# Nanobody design review: Lachnospiraceae acyl carrier protein

Target, acyl carrier protein from Lachnospiraceae: MCNLEKYDEIFVDVFSIEEKNLNENIVRGAVKDWDSLGHVKLITTIEDVFNIMFDTEDILEFDSYDKGKEILKKYNITV

Starting nanobody (numbered sequentially, like the target): DVQLVESGGGSVQAGGSLRLSCAASGKIDNIKSMGWFRQAPGKEREGVAAGRTDDGSTYYADSVKGRFTVSLDNAENTVYLQMNSLKPEDTALYYCAASLLGGKLRKYPALVDYWGQGTQVTVSS

The two are predicted to dock like this:
């Protein structure tokens, strides 16, 4: 699977949302299960799949589907 | 503080059926997803089927669609897996899984908060 497909699958599985609905509106506060538990699971799963470890600042700033794509560029992962 | 107890595993000939059960006990009020993973010898653990406790929606691995049915009994805090048309490739240790998040329990271990001990299913040709 390519990087974008992996990234999308993680959001689909963590938040039980449909892939077709993955867009700029997928933001913390608008996603039912994106509370502190959901956030930890999202971050941990991305780290495991891409074999990276986010800096604390990046974890705090990761508040949307689109922002996550931007942050991953710092780790040389293009999605 | 959550315990998962599986039962119903065993040996069966190809084409046969088995029904797995998993009863949850303890502080179960916050469980939002329950389901089944399996692990065959020499392979990674993979998601099989799962369901959400709030709306009852279910999902299945492609390899088991049409043959396996997952169901949840919220009154008994039990998840079932009805396995029909069993194949030798279904031979595996089957684990009950539960999550405090209503996620899809397909392949990402980070989504599972509680695991059962596993029950063996063996399908002979």
């Amino acid at each position: 699977m390519c990087n974008l497909e992996k990234y999308d699958e993680i959001f689909v599985d963590v938040f039980s949302i449909e892939e077709k609905n993955l867009n700029e509106n997928i933001v913390r506060g608008a996603v039912k299960d994106w509370d502190s538990l959901g956030h930890v699971k999202l971050i941990t799963t991305i780290e495991d799949v891409f074999n990276i470890m986010f800096d604390t600042e990046d974890i705090l700033e990761f508040d949307s589907y689109d922002k996550g794509k931007e942050i991953l560029k710092k780790y040389n992962i293009t999605v | 503080d959550v315990q998962l107890v599986e039962s119903g595993g065993g040996s069966v000939q190809a084409g046969g059926s088995l029904r797995l059960s998993c009863a949850a006990s303890g502080k179960i009020d916050n469980i939002k997803s329950m389901g089944w993973f399996r692990q065959a010898p020499g392979k990674e653990r993979e998601g099989v089927a799962a369901g959400r406790t709030d709306d009852g929606s279910t999902y299945y691995a492609d390899s088991v669609k049409g043959r396996f049915t997952v169901s949840l009994d919220n009154a008994e805090n039990t998840v079932y897996l009805q396995m029909n048309s069993l194949k030798p490739e279904d031979t595996a240790l089957y684990y009950c899984a539960a999550s405090l998040l209503g996620g899809k329990l397909r392949k990402y271990p980070a989504l599972v908060d509680y695991w059962g001990q596993g029950t063996q299913v063996t399908v002979s040709s």

All structures and shifts in binding were predicted by computation, and none was confirmed by measurement.

## Variant 1

The binder's CDR3 loop took two changes, Lys104 to Gly and Lys107 to Tyr. Lys104 had rested against target Val12, Asp13 and Ser16, while Lys107 had formed a salt bridge with target Glu9. Predicted binding was far worse than that of the parent sequence, here the starting nanobody. No reliable pose emerged, so neither change could be singled out.

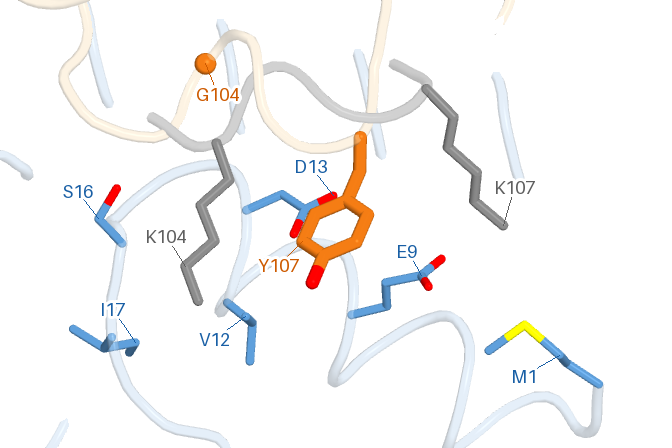
Lys104 to Gly and Lys107 to Tyr, overlaid on the parent pose near target Glu9, Asp13 and Ser16, with old side chains gray, new ones orange and target residues blue. Dashes in these pictures mark polar contacts in a single prediction; only those that persist from model to model count as bonds in the text.

## Variant 2

Binder Lys107 to Tyr was paired with Ser33 to Ala, at a CDR1 position with no steady target contact. Introducing them was predicted to lower binding. Ala33 also made no steady contact, while Tyr107 lay against target Glu9 and Asp13. In this background, that packing may not have repaid the lost salt bridge.

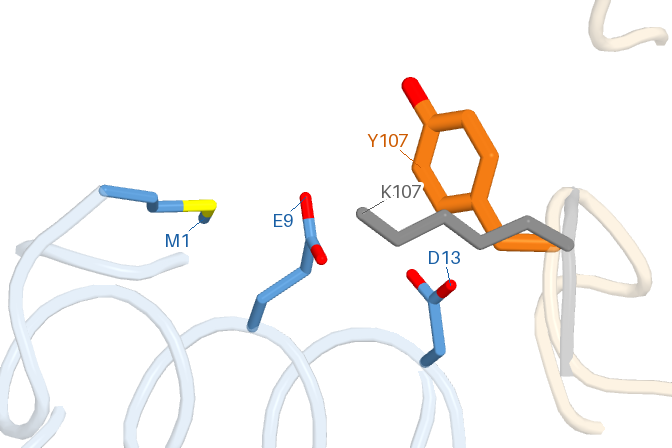
Lys107 to Tyr beside target Glu9 and Asp13.

## Variant 3

Binder Gly102 to Asn altered a CDR3 residue whose backbone hydrogen-bonded to target Ser16, and Lys107 to Trp removed the charge facing target Glu9. Modelled binding deteriorated sharply. The placement was uncertain, though added bulk at either position may have crowded the loop.

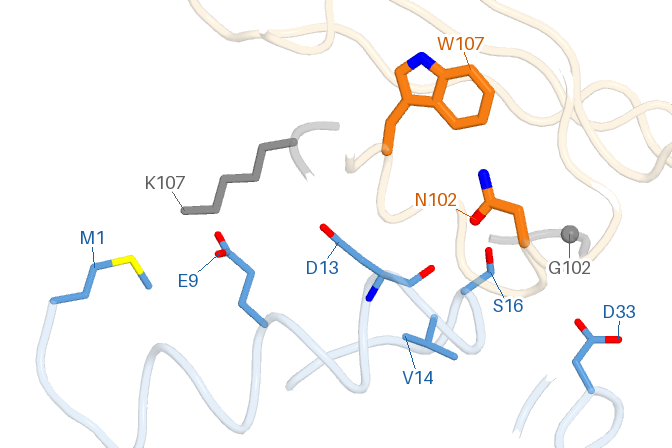
Gly102 to Asn and Lys107 to Trp, overlaid on the parent pose near target Glu9, Ser16 and Asp33.

## Variant 4

Binder Leu101 to Arg accompanied Lys107 to Tyr. Leu101, in CDR3, had packed against target Val14, Asp33, Gly38 and Lys41. Against the parent sequence, the computed result was much worse. No dependable pose was found, but a positive charge plausibly suited neither the nonpolar target Val14 nor the positive Lys41.

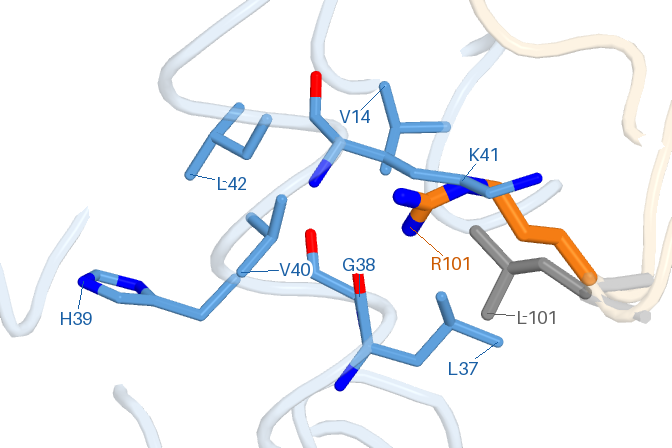
Leu101 to Arg, overlaid on the parent pose near target Val14, Gly38 and Lys41.

## Variant 5

The binder's CDR3 changes were Tyr108 to Phe and Ala110 to Ser. Tyr108 had hydrogen-bonded to target Glu9 and contacted Glu9, Ile10, Asp13, Thr45 and Val49; Ala110 had touched target Thr44. Predicted binding was better than that of the parent sequence, and both changes were carried forward.

Phe108 gave up the hydrogen bond but kept the packing. Ser110 hydrogen-bonded to target Thr45 and made a backbone hydrogen bond with Lys41. A plain ring may have suited the partly nonpolar patch, or the new bonds may have helped; the two were not tested apart.

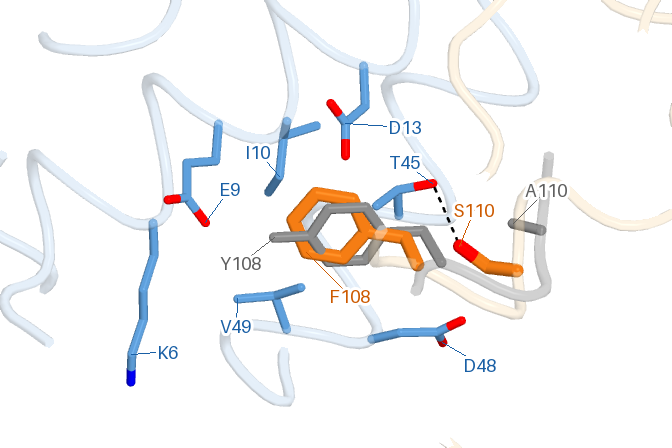
Tyr108 to Phe and Ala110 to Ser near target Glu9, Ile10, Thr45 and Val49.

## Variant 6

Binder Lys107 to Asn and Asp113 to Thr, both in CDR3, replaced the salt-bridge partners of target Glu9 and Lys41, respectively. Introducing them was expected to lower binding greatly. The model found no convincing pose, perhaps because both charge pairs were gone at once.

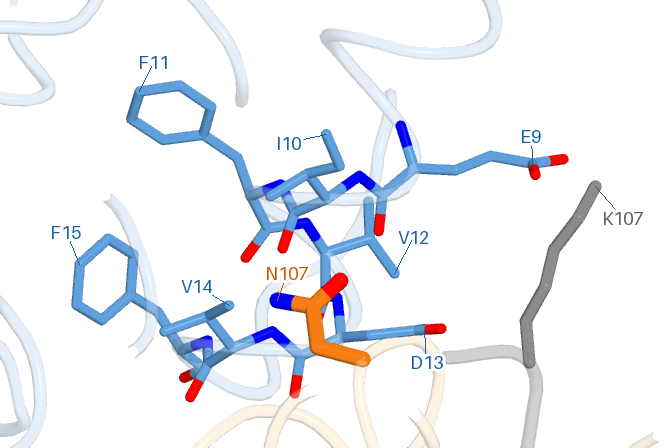
Lys107 to Asn, overlaid on the parent pose near target Glu9 and Asp13.

## Variant 7

In the binder's CDR3, Arg106 to Tyr removed a salt bridge to target Asp13, and Leu111 to Pro replaced a side chain lying against target Asp13, Val14 and Lys41. Modelled binding fell steeply. The pose was unresolved, but proline could have both distorted the backbone and covered less surface.

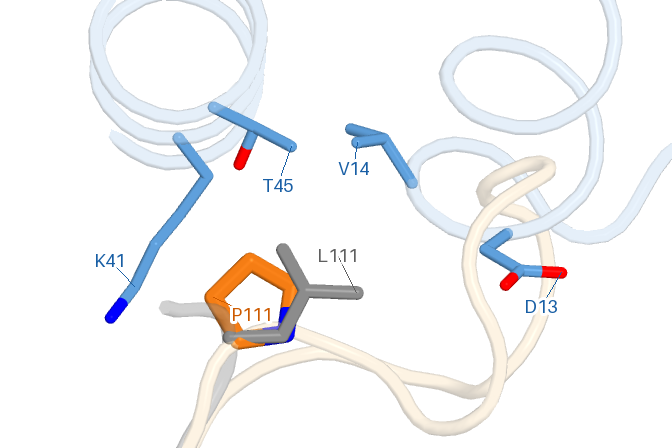
Leu111 to Pro, overlaid on the parent pose near target Asp13, Val14 and Lys41.

## Variant 8

Binder Ser33 to Ala, outside the contacts, was combined with Lys104 to Gly, which removed the side chain touching target Val12, Asp13 and Ser16. The variant was computed to bind better than the parent sequence, and both changes were kept.

Gly104 preserved a backbone-to-backbone hydrogen bond with target Asp13 and added another backbone bond to it, as did binder Leu105. In CDR2, binder Arg52 and Asp54 gained salt bridges to target Asp33 and Lys32, respectively. Binder Arg106 lost its bridge to Asp13, and binder Arg52 and Gly102 lost their bonds to target Ser16. Glycine probably let the loop settle around Asp13, although Ala33 may have contributed indirectly and the same glycine had fared badly in variant 1.

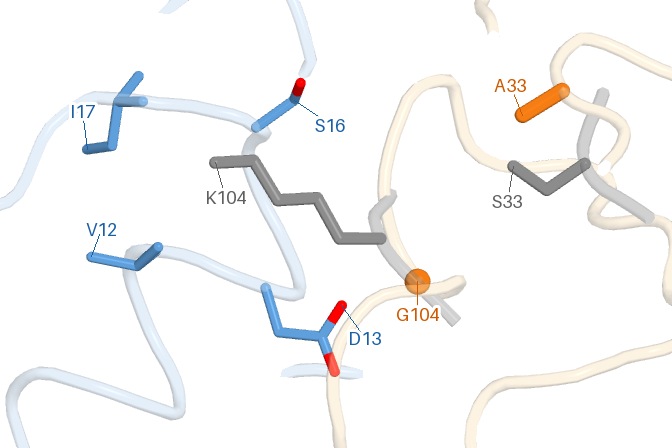
Lys104 to Gly and Ser33 to Ala, with target Val12, Asp13 and Ser16.

## Variant 9

Binder Arg106 to His altered a residue lying against target Val12, Asp13 and Ser16, while Phe108 to Tyr restored the hydroxyl near target Glu9 and Ile10. Predicted binding was far below that of the parent sequence. No trustworthy pose explained it; since tyrosine had fitted earlier, the loss of arginine's reach and charge was the likelier cause.

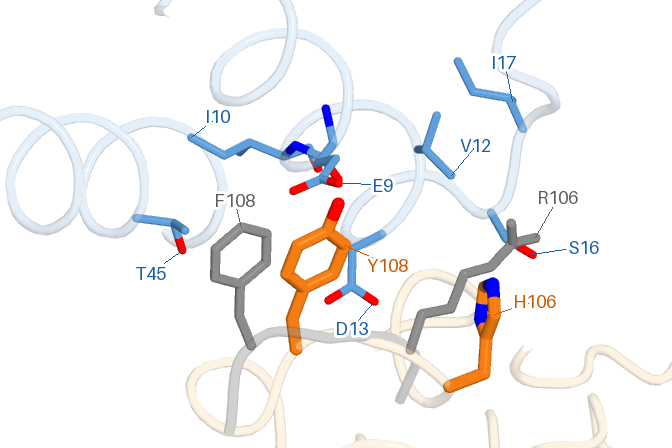
Arg106 to His and Phe108 to Tyr, overlaid on the parent pose near target Ile10, Asp13 and Ser16.

## Variant 10

Binder Asp55 to Asn neutralized a CDR2 residue that grazed target Lys32, and Asp113 to Glu lengthened the partner of target Lys41. Introducing them was predicted to weaken binding substantially. Asn55 had no steady contact, yet Glu113 kept the salt bridge, so the contacts did little to explain the size of the loss.

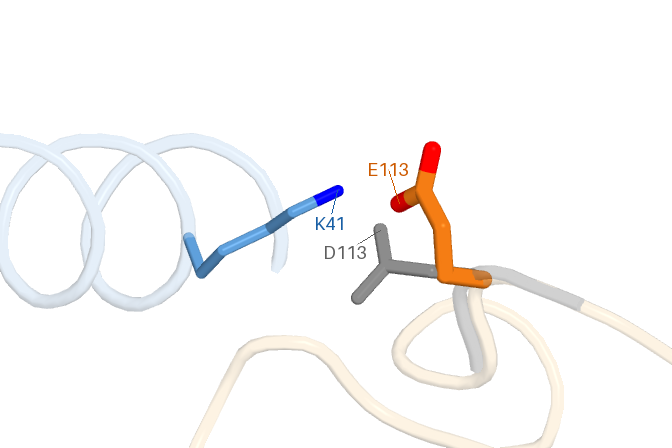
Asp113 to Glu beside target Lys41.

## Variant 11

Binder Arg52 to Tyr replaced a residue that paired with target Asp33 but sat near the like charge of Lys32. Gly104 to Arg put a side chain back beside target Asp13. Modelled binding deteriorated markedly.

Tyr52 made no steady contact, and binder Asp54 lost its bridge too. Arg104 packed against target Asp13, and binder Arg106 regained its bridge there, but the extra backbone bonds from positions 104 and 105 disappeared. Those bonds and the CDR2 charge pairs may have been worth more than the contacts gained.

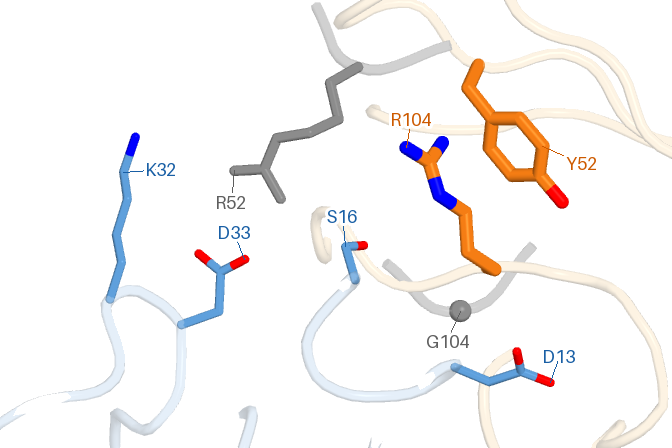
Gly104 to Arg and Arg52 to Tyr, with target Asp13, Lys32 and Asp33.

## Variant 12

In the binder's CDR3, Leu100 to Tyr enlarged a residue that only brushed target Leu37, and Gly104 to Tyr placed a ring where the backbone bonded to target Asp13. Compared with the parent sequence, computed binding was far worse.

Tyr100 remained peripheral. Tyr104 packed against target Val12, Asp13 and Ser16, and binder Arg106 recovered its salt bridge, but positions 104, 105, 106 and 108 each lost a backbone bond to Asp13. This suggested that bulk at 104 disturbed the loop's fit.

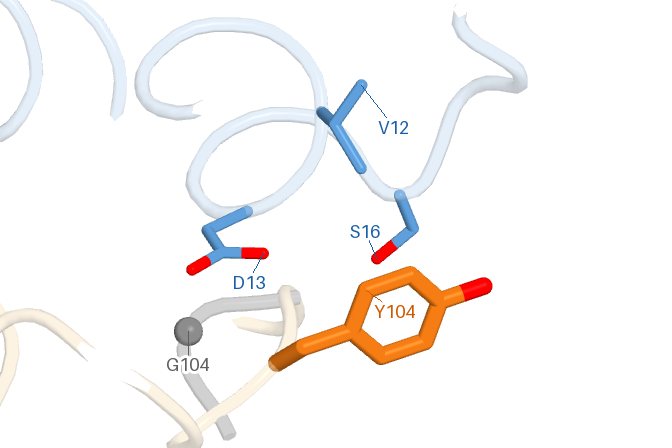
Gly104 to Tyr beside target Val12, Asp13 and Ser16.

## Variant 13

Binder Gly102 to Thr added a branched side chain at a light contact with target Ser16 and Asp33, while Arg106 to Glu reversed the charge beside target Asp13. Predicted binding was much poorer than that of the parent sequence. The pose was uncertain, but repulsion from this acidic surface was a plausible cause.

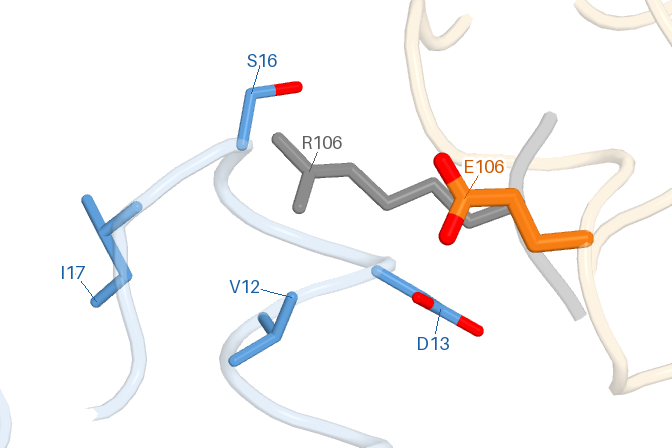
Arg106 to Glu near target Val12, Asp13 and Ser16.

## Variant 14

Binder Asp55 to Pro altered the CDR2 residue skimming target Lys32, and Leu105 to Ala shortened a CDR3 residue whose backbone bonded to target Asp13. Introducing them was expected to reduce binding severely. Neither new residue held a steady contact, and both CDR2 salt bridges vanished, although binder Ser110 regained its bond to target Thr45. Proline may have reshaped CDR2.

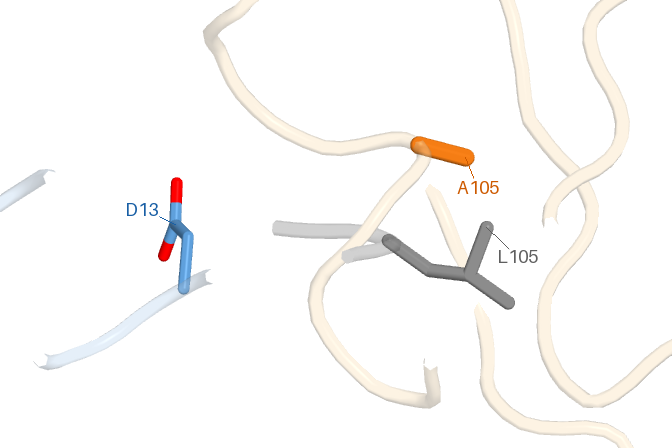
Leu105 to Ala near target Asp13.

## Variant 15

Binder Gly104 to Lys and Leu105 to Lys put positive charges on two residues that held target Asp13 through their backbones. Modelled binding dropped sharply. No reliable pose was obtained, which suggested that complementary charge could not substitute for loop shape.

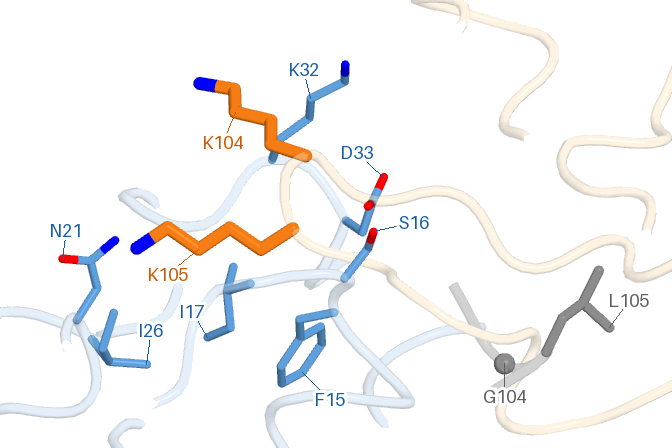
Gly104 to Lys and Leu105 to Lys, overlaid on the parent pose near target Ser16, Lys32 and Asp33.

## Variant 16

Binder Leu101 to Ile altered the residue now packed against target Val14, Leu37 and Lys41, and Lys107 to Tyr again removed the salt bridge to target Glu9. Against the parent sequence, computed binding improved, and both changes were adopted.

Ile101 kept the same neighbors. Tyr107 retained a backbone bond to target Asp13 and spread across Glu9, Val12 and Asp13. The remodelled loop may have let the ring cover more surface than in variant 2, though isoleucine's share of the gain was unknown.

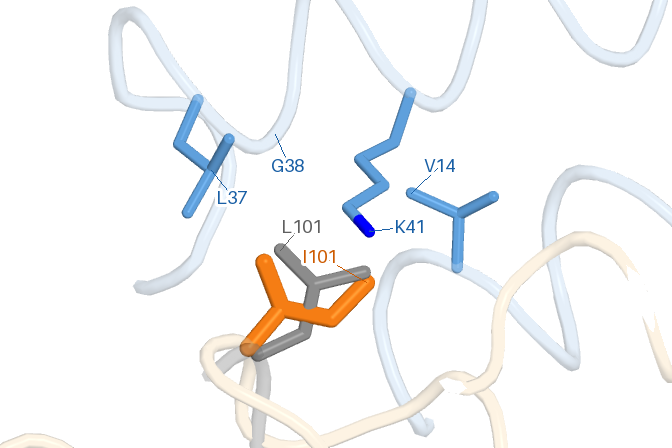
Leu101 to Ile among target Val14, Leu37 and Lys41.

## Variant 17

Binder Leu111 to Val shortened the side chain against target Asp13, Val14 and Lys41, and Asp113 to Phe removed the charge paired with Lys41. Predicted binding was far weaker than that of the parent sequence. The binder shifted, neither new residue made steady contact, and both CDR2 salt bridges were lost. The original pair had probably anchored the loop at target Lys41.

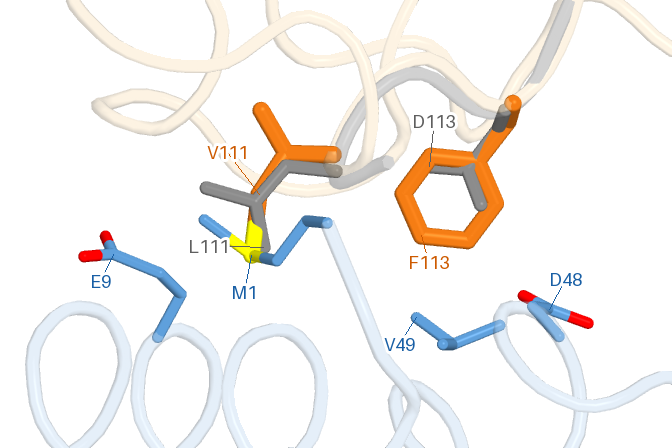
Leu111 to Val and Asp113 to Phe, with the parent binder overlaid on the new pose near target Glu9, Asp48 and Val49.

## What the predictions favored

Variant 16 was the best design, with a confidently modelled interface and far better predicted binding than the starting nanobody. It carried Ser33 to Ala, Leu101 to Ile, Lys104 to Gly, Lys107 to Tyr, Tyr108 to Phe and Ala110 to Ser.

Final sequence: DVQLVESGGGSVQAGGSLRLSCAASGKIDNIKAMGWFRQAPGKEREGVAAGRTDDGSTYYADSVKGRFTVSLDNAENTVYLQMNSLKPEDTALYYCAASLIGGGLRYFPSLVDYWGQGTQVTVSS

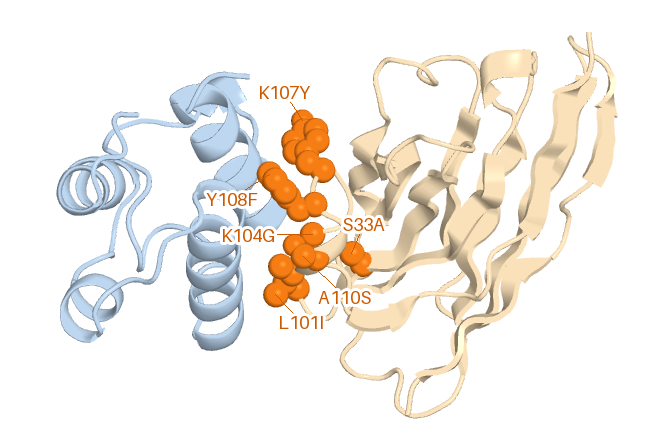
The final complex, with the target pale blue, the binder pale orange and side chains that differ from the start as orange spheres.

The predictions favored a CDR3 whose residues 104 to 108 held target Asp13 through backbone hydrogen bonds, with glycine at 104 and arginine at 106. They favored aliphatic side chains at binder 101 and 111 against target Val14 and Lys41, phenylalanine at 108 against target Ile10, Thr45 and Val49, and tyrosine at 107 across target Glu9 and Val12. Binder Arg52, Asp54 and Asp113 supplied charge partners for target Asp33, Lys32 and Lys41, respectively.

The models disfavored variants with arginine at binder 101, side chains at 102, bulk restored at 104, proline at 55 or 111, or replacements for Arg106 or Asp113. Because changes came in pairs, these warnings remained inferences. Background also mattered: Gly104 and Tyr107 fared poorly together at first, yet both belonged to the best predicted design.